The target is a Zn-dependent protease from Ahrensia, or possibly one domain of it: MAIEDTTKDWADRFAPDITTLEGIAHLAYAALPQEFRTLTANVPIHISEFPSEDITDDLGLESPFDILGLFEGEGASGKWTPGKKSSGNKLTLFRRAILDYWCENDETLHDIITHIIINELGMHYGLSEIQIADIENALD

The starting antibody Fv, numbered sequentially along each chain (H: for heavy, L: for light, no prefix for the target): VH: QVQLQQSGAELVKPGASVKISCKASGYTFTDYFINWVKQRPGKGLEWIGQILPGFDKVNYNGKFKGKATLTADKSSSTAYMQFSSLTSEDSAVYFCARDYEEDPRAMAYWGQGTTLTVSS VL: DIQMTQTTSSLSASLGDRVSISCRASQDIYNYLNWYQQKPDGTVKLLIHYASNLASGVPSRFSGSGFGTDYSLTITNLEQEDIATYFCQQTDSNSYTFGAGTKLEIK

Folding the sequences together gives this model.
């Protein structure tokens, strides 16, 4: 009875689009500790389908599916990463790679996106691996 | 209970400097951004910049770099905005605003505004 | 700079009406869009953050919507206290910018 109802609901659904992932990323970021959010407040989070060819070439990626997120900007060091200067700090999440990872692993989109955000921003803002792990564990 | 009390109206001559204050209460002053916003009659709102008290980091709108200087005094929980080389274009109401705990990109608590008049 | 356009500078409506105020960005702003209310006495209040999230203490008759470059603020069951100027603000770039405002009046 319930199985037939849920099957029909899924038959008419599309995969999560960019707007859906933007909402998930915002909620995931908002749930992070206040001091982390203040530290990283000048970093907008964007969703793109794939990294650009320039980024793929610069990073030496074998496939555009090899990267789930990319920080561009100065972070805590004051040095611009990647090598080209842009108009500001930015974290880009890559929808197709995230969905591919999601299909292969037993994790929610929320948890996958949370992990990407903490690791990308934490690394570029000088957090140690222990500090990053502490943030992830506190969310449980 | 979060309150931002700004200094009173200023009447100054072109070429002078002015320093506007924003005294904060009801929260931990060092934990939140203080933003500054300019409003000229009929011109809407312009974001000047923000300061996180207790750090040396200030983010400026490029339009106001070199014109405005944002500082803070932790001991008095007071943020300051100083303008130099004033012109009539600087006549406006200036607000300070603290960020929103739920979203540090939003400005949830606003001061009452300080009117600056630059008149020759 | 990202330019924010509110094409309607003034809007008249009756008590109890439903009104919508539009805001358009010069490029995608990825839902980094806030709405503010400025009362005639000059006091400013945050209404909406991140395009659609209602700020604490704001009545549920206010709502925000949109994506990409096109956003709107909707007020239902218009009340006398809603007489104000409404500003959108983008925060996608490191140089935040506001729309010019839409003044709401009661006829």
């Amino acid at each position: 009875m319930a199985i037939e109802d849920t099957t029909k609901d899924w038959a008419d659904r599309f995969a999560p689009d960019i707007t859906t992932l933007e909402g998930i990323a915002h909620l995931a970021y908002a749930a992070l500790p206040q001091e982390f959010r203040t530290l990283t407040a000048n970093v907008p989070i964007h969703i793109s389908e794939f990294p650009s060819e320039d980024i793929t070439d610069d990073l030496g990626l074998e496939s555009p599916f090899d990267i789930l997120g990319l920080f561009e900007g100065e972070g805590a060091s004051g040095k611009w990463t990647p090598g080209k200067k842009s108009s500001g700090n930015k974290l880009t999440l890559f929808r197709r790679a995230i969905l591919d990872y999601w299909c292969e692993n037993d994790e929610t989109l929320h948890d996958i996106i949370t992990h990407i955000i903490i690791n990308e921003l934490g690394m570029h803002y000088g957090l140690s691996e222990i500090q990053i792990a502490d943030i992830e564990n506190a969310l449980d | 209970q979060v309150q931002l009390q700004q200094s009173g109206a200023e009447l100054v001559k072109p070429g002078a400097s002015v320093k506007i204050s924003c005294k904060a209460s009801g929260y931990t002053f060092t934990d939140y951004f203080i933003n500054w916003v300019k409003q000229r009659p009929g011109k809407g709102l312009e974001w000047i910049g923000q300061i996180l008290p207790g750090f040396d980091k200030v983010n400026y709108n490029g339009k106001f770099k070199g014109k405005a200087t944002l500082t803070a005094d932790k001991s008095s929980s007071t943020a300051y905005m100083q303008f130099s080389s004033l012109t009539s274009e600087d006549s406006a109401v200036y607000f300070c605003a603290r960020d929103y705990e739920e979203d540090p990109r939003a400005m949830a608590y606003w001061g009452q505004g300080t009117t600056l008049t630059v008149s020759s | 700079d990202i330019q924010m356009t509110q094409t309607t500078s003034s809007l008249s409506a009756s008590l109890g009406d439903r009104v919508s105020i539009s805001c358009r960005a010069s490029q995608d702003i990825y839902n980094y869009l806030n709405w503010y209310q400025q009362k005639p006495d000059g006091t400013v209040k945050l209404l909406i953050h991140y395009a659609s999230n209602l700020a604490s203490g704001v009545p549920s008759r206010f709502s925000g919507s949109g994506f990409g470059t096109d956003y709107s603020l909707t007020i239902t069951n218009l009340e006398q206290e809603d007489i104000a100027t409404y500003f959108c603000q983008q925060t996608d770039s490191n140089s935040y910018t506001f729309g010019a405002g839409t003044k709401l009046e009661i006829k």

Every structure and outcome here is a model's prediction, and none comes from an experiment.

Q: Evaluate H:F33→I with L:Y32→I: is the predicted binder better, worse, or equivalent?

A: Far worse. In the starting design, L:Y32 in CDR-L1 rests against target P44 and hydrogen-bonds to the backbone of I45, while H:F33 in CDR-H1 only grazes T38 and A41. The variant has no reliable modelled placement. Isoleucine lacks tyrosine's ring and hydroxyl, a plausible cause, though the two changes are not separated. The starting design remains the baseline.

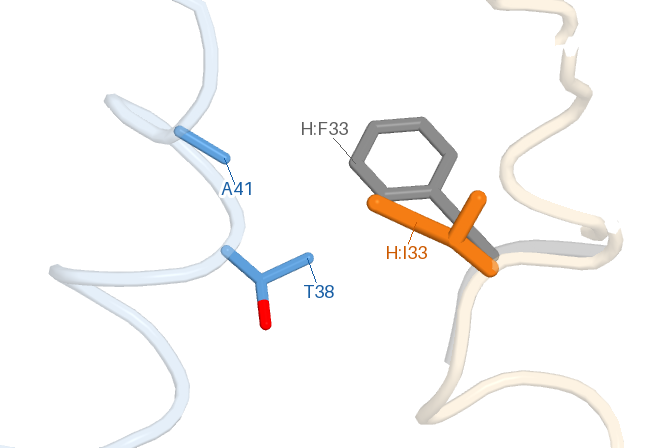
H:F33→I overlaid on the baseline pose, with the old side chain gray, the new one orange, and target T38 and A41 blue. In every panel, a dashed line is a polar contact in that particular model; the description keeps to bonds found in a majority of the models.

Q: Choose one label for the predicted effect of H:L52→Y, L:Y32→D and L:D92→N: beneficial, detrimental, or neutral?

A: Strongly detrimental. All three positions touch the target in the baseline: H:L52 in CDR-H2 leans on T38, L:Y32 holds P44 and I45, and L:D92 in CDR-L3 hydrogen-bonds to H46. No trustworthy complex emerges afterward. A small, charged aspartate seems a poor substitute for a ring lying against proline, but any of the changes could contribute. None is kept.

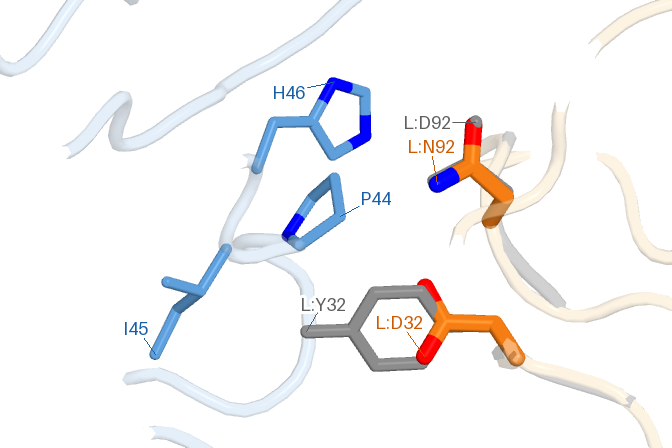
L:Y32→D and L:D92→N overlaid on the baseline pose, beside target P44, I45 and H46.

Q: Is H:E102→D with L:A51→K a predicted gain in affinity?

A: No, predicted affinity is about the same. Shortening the acid in CDR-H3 trades a faint contact with R37 for a faint one with A30. Position L:51 in CDR-L2 makes no lasting contact as either alanine or lysine. H:F33 settles against A41, to no evident benefit, and the baseline stays.

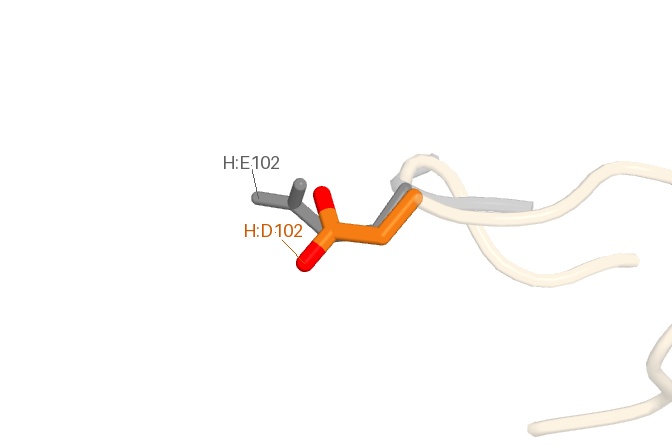
H:E102→D, with no target residue near enough to draw.

Q: Does H:P104→L with L:Y50→W reduce predicted binding to the target?

A: No, it increases it, and this becomes the baseline. In CDR-H3, the proline sits against A41, whereas leucine reaches R37 and T38. In CDR-L2, the tyrosine lies on H26 and hydrogen-bonds to the E22 backbone; tryptophan lies on both residues and hydrogen-bonds to H26.

The larger side chains may bury more surface, although neither can be credited alone. The gain comes despite H:R105 losing its contacts with P44 and the V43 backbone, and L:N53 losing its hydrogen bond to H26.

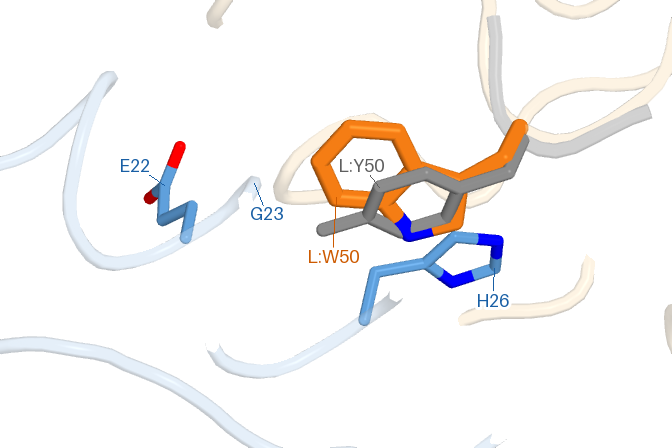
L:Y50→W beside target E22, G23 and H26.

Q: For predicted binding, is the variant with H:Y32→N, H:F33→Y and L:D92→N an upgrade or a downgrade?

A: A steep downgrade, so the baseline stands. The antibody docks differently. H:Y32 in CDR-H1 gives up its packing against Q34, and the asparagine merely brushes T38. H:Y33 presses on T38 more than phenylalanine does, but L:N92 loses the hydrogen bond to H46. That histidine may prefer a charged acceptor, though the shifted pose makes blame hard to assign.

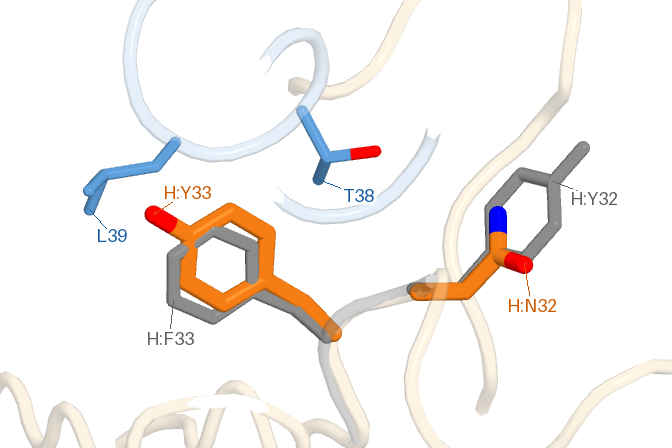
H:F33→Y and H:Y32→N near target T38 and L39, with the old binder overlaid on the new pose.

Q: I'm curious: do L:Y32→H and L:Y96→I leave the target bound more firmly, in the prediction, than the baseline does?

A: No, much less firmly, and both are dropped. The variant finds no convincing position on the target. L:Y96 in CDR-L3 has no stable target contact to lose, so suspicion falls on L:Y32. Histidine is aromatic but shorter, and may fail to cover P44 while reaching the I45 backbone. A structural role for L:Y96 is also possible.

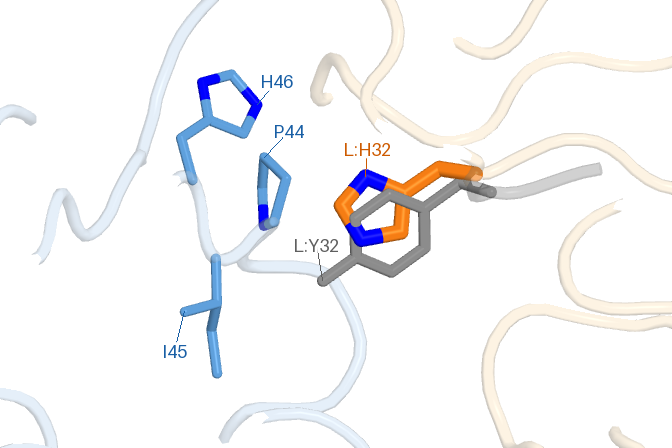
L:Y32→H beside target P44, I45 and H46.

Q: Evaluate H:F33→I, H:K57→F and L:Y30→W together: better, worse, or equivalent in predicted binding?

A: Far worse. In the baseline, L:Y30 in CDR-L1 lies against H46, while H:F33 skims T38 and A41, and H:K57 in CDR-H2 skims L39 and N42. Tryptophan might crowd the space around H46, but the new complex is too uncertain for contacts to explain the loss. The baseline is unchanged.

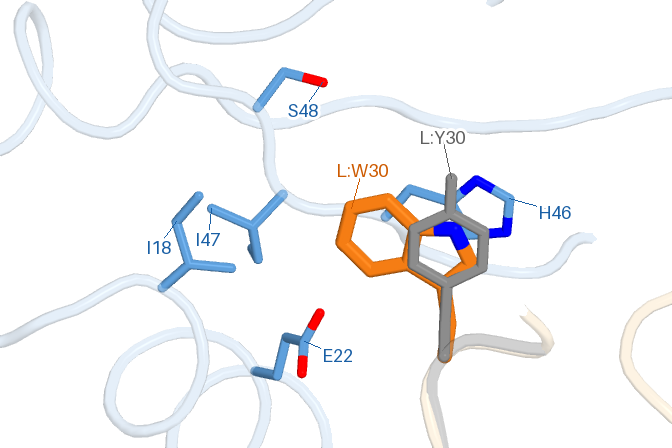
L:Y30→W overlaid on the baseline pose, among target I18, E22, H46, I47 and S48.

Q: Which label fits the predicted effect of L:Y30→F with L:N31→R: beneficial, detrimental, or neutral?

A: Beneficial, and both CDR-L1 changes join the baseline. Phenylalanine keeps the packing against H46, suggesting that the hydroxyl is dispensable there. Next door, asparagine's hydrogen bond to E22 gives way to an arginine salt bridge, and the longer side chain also hydrogen-bonds to the T19 backbone. Matching a positive charge to this helix's glutamate is an appealing explanation, though the trial does not isolate it.

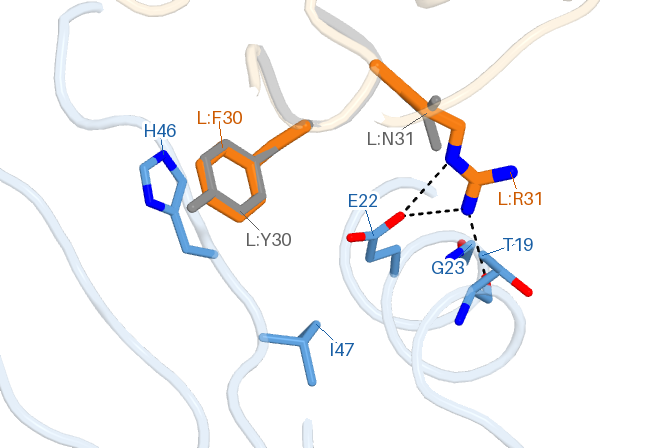
L:Y30→F and L:N31→R with target T19, E22, G23, H46 and I47.

Q: Is L:H49→E with L:W50→L expected to gain affinity?

A: No, predicted affinity falls sharply, and the pair is discarded. L:W50 spans E22, G23 and H26 in the baseline, while leucine reaches only H26. Framework position L:49 loses its slight touch on H26. Elsewhere, L:F30 and L:Y32 pick up contacts with H26, but L:D28 ends up near E22. Reduced coverage of the helix and repulsion between these acids could both hurt.

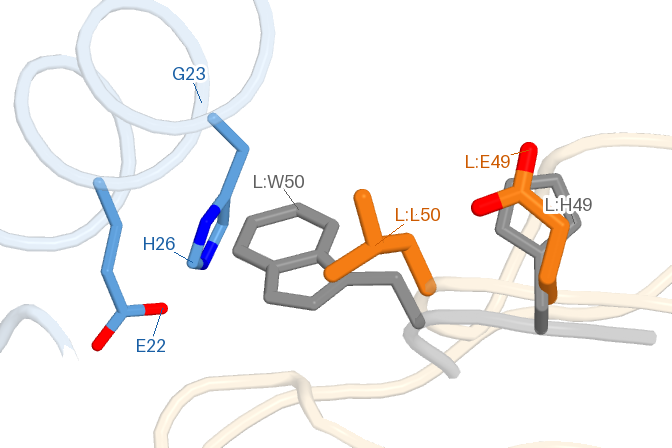
L:W50→L and L:H49→E near target E22, G23 and H26.

Q: Does H:D31→N with H:R105→V reduce modelled binding?

A: Yes, severely, so neither is kept. No dependable complex is predicted. H:D31 in CDR-H1 bonds to T38 through its own backbone, which asparagine could in principle preserve. H:R105 in CDR-H3 uses its side chain to hydrogen-bond to the A41 backbone, which valine cannot do. That makes the missing arginine the likelier cause.

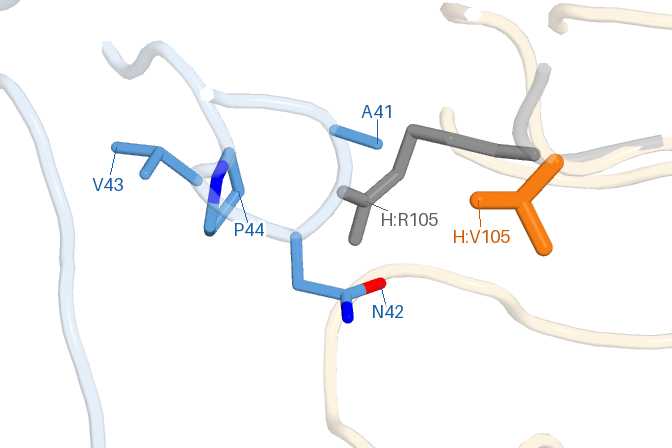
H:R105→V overlaid on the baseline pose, beside target A41, N42, V43 and P44.

Q: Is the variant with H:Q50→K, H:D103→L and H:R105→M a predicted upgrade or downgrade?

A: A major downgrade, and the baseline holds. The variant's placement is unresolved. Beforehand, H:Q50 in CDR-H2 has no persistent contact, and H:D103 in CDR-H3 only grazes H26. Methionine keeps much of arginine's length but cannot donate a side-chain hydrogen bond to A41. Length alone may therefore be insufficient, although the other two changes also alter charge.

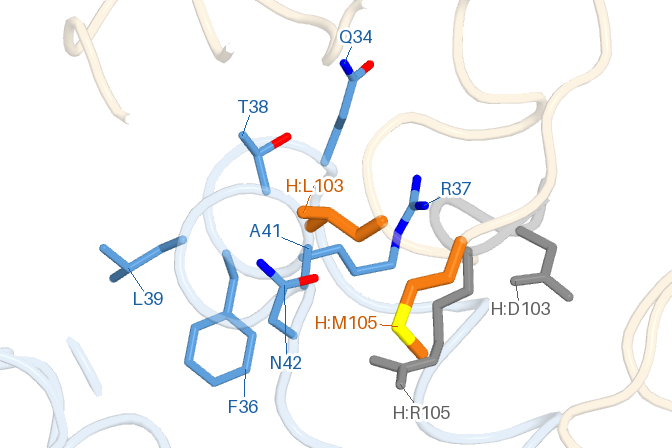
H:D103→L and H:R105→M overlaid on the baseline pose, near target residues including Q34, R37, T38 and A41.

Q: I'd appreciate your insight: with H:F33→I, H:L52→I and L:N94→D, is the target predicted to be held more firmly than by the baseline?

A: Yes, more firmly, and all three are carried forward. Their own contacts explain little. H:I33 brushes T38 as well as A41, H:I52 touches T38 less than leucine does, and L:D94 in CDR-L3 stays loosely near N42, G88 and N89 while leaving S87.

However, the unchanged H:F55 now packs against T38 and L39, perhaps because its reshaped neighbors let it settle. H:F33→I also appears in two earlier losses, which now seem more attributable to its companions.

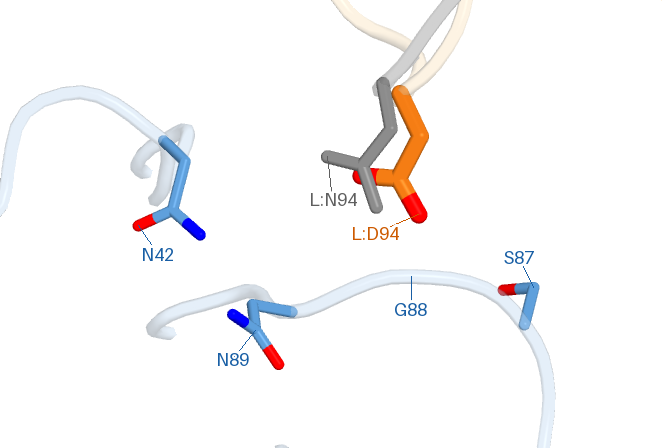
L:N94→D near target N42, S87, G88 and N89.

Q: Evaluate H:I52→L, L:W50→Y and L:D94→G: is the predicted binder better, worse, or equivalent?

A: Worse, so the baseline stays. Position H:52 just skims T38 either way. Tyrosine at L:50 keeps H26 and regains the hydrogen bond to the E22 backbone, but gives up packing against E22 and G23. Glycine at L:94 loses the light contacts with N42, G88 and N89 and may loosen the loop. Several small losses may be adding up.

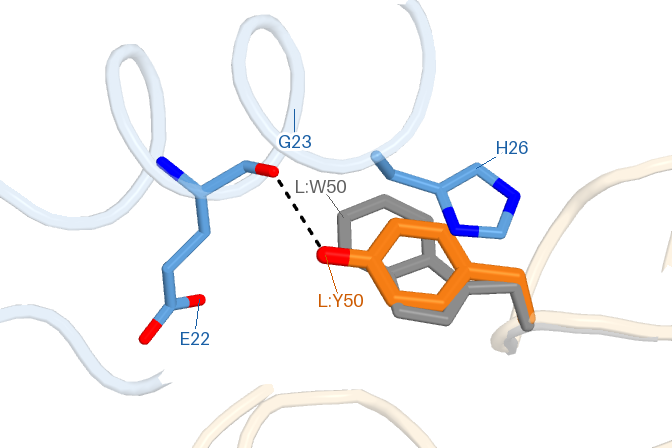
L:W50→Y beside target E22, G23 and H26.

Q: Choose one predicted label for H:L104→P with L:W50→Y: beneficial, detrimental, or neutral?

A: Neutral, and the baseline keeps leucine and tryptophan. Proline rests on R37 and A41 in place of R37 and T38. Tyrosine again trades some packing for the E22 backbone bond, and L:N53 recovers its hydrogen bond to H26.

Undoing this once helpful pair now costs about nothing, so its value seems to depend on the surrounding sequence. That also cautions against blaming L:W50→Y alone for the previous trial.

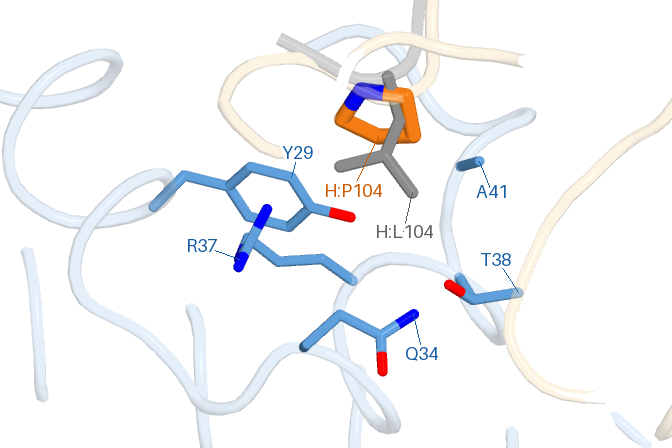
H:L104→P among target Y29, Q34, R37, T38 and A41.

Q: Do H:R105→V, L:Y32→L and L:D94→N bring a computed gain in affinity?

A: No, they reduce it greatly, and none is adopted. The variant has no credible docking. H:R105 and L:Y32 both lie against P44 in the baseline, hydrogen-bonding to the backbone at A41 and I45 respectively, while L:D94 makes only glancing contacts. Valine and leucine side chains can supply neither bond, which probably accounts for much of the loss.

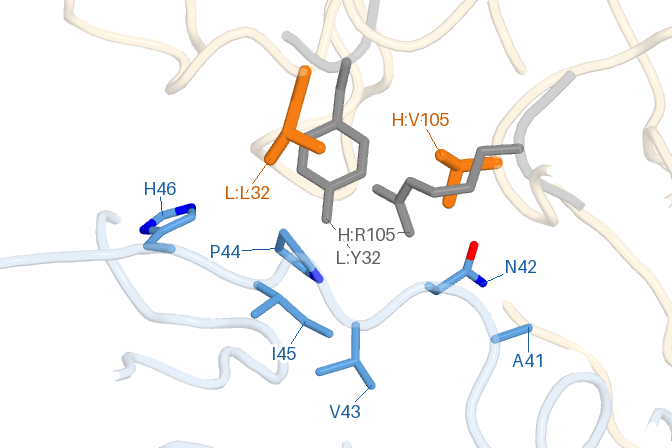
L:Y32→L and H:R105→V along target residues A41 through H46.

The best design carries H:F33→I, H:L52→I, H:P104→L, L:Y30→F, L:N31→R, L:Y50→W and L:N94→D, and is predicted to bind far better than the start.

Its sequence: VH: QVQLQQSGAELVKPGASVKISCKASGYTFTDYIINWVKQRPGKGLEWIGQIIPGFDKVNYNGKFKGKATLTADKSSSTAYMQFSSLTSEDSAVYFCARDYEEDLRAMAYWGQGTTLTVSS VL: DIQMTQTTSSLSASLGDRVSISCRASQDIFRYLNWYQQKPDGTVKLLIHWASNLASGVPSRFSGSGFGTDYSLTITNLEQEDIATYFCQQTDSDSYTFGAGTKLEIK

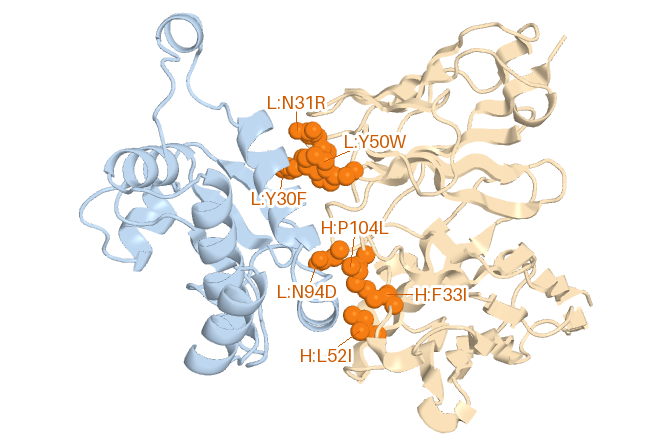
The whole final complex, with the target pale blue, the binder pale orange, and side chains that differ from the start as orange spheres.

The predictions favor a binder that grips the target from A41 to H46 with both packing and hydrogen bonds. That means tyrosine at L:32 and arginine at H:105 to flank P44 and reach the backbone, with phenylalanine at L:30 and aspartate at L:92 meeting H46.

On the helix from T19 to H26, they favor arginine at L:31 opposite E22 and a large aromatic at L:50, where tyrosine can serve in place of tryptophan in some combinations. From Q34 to L39, they favor packing by H:Y32, H:F55 and a leucine or proline at H:104, supported by backbone hydrogen bonds from H:D31 and H:E101.

Because every trial combines changes, these preferences are inferences. The most consistent warning is against replacing L:Y32 or H:R105, since every variant that does so is predicted to bind far worse. Asparagine at L:92, tryptophan at L:30, and leucine at L:50 beside glutamate at L:49 also appear only in large predicted losses and are best avoided.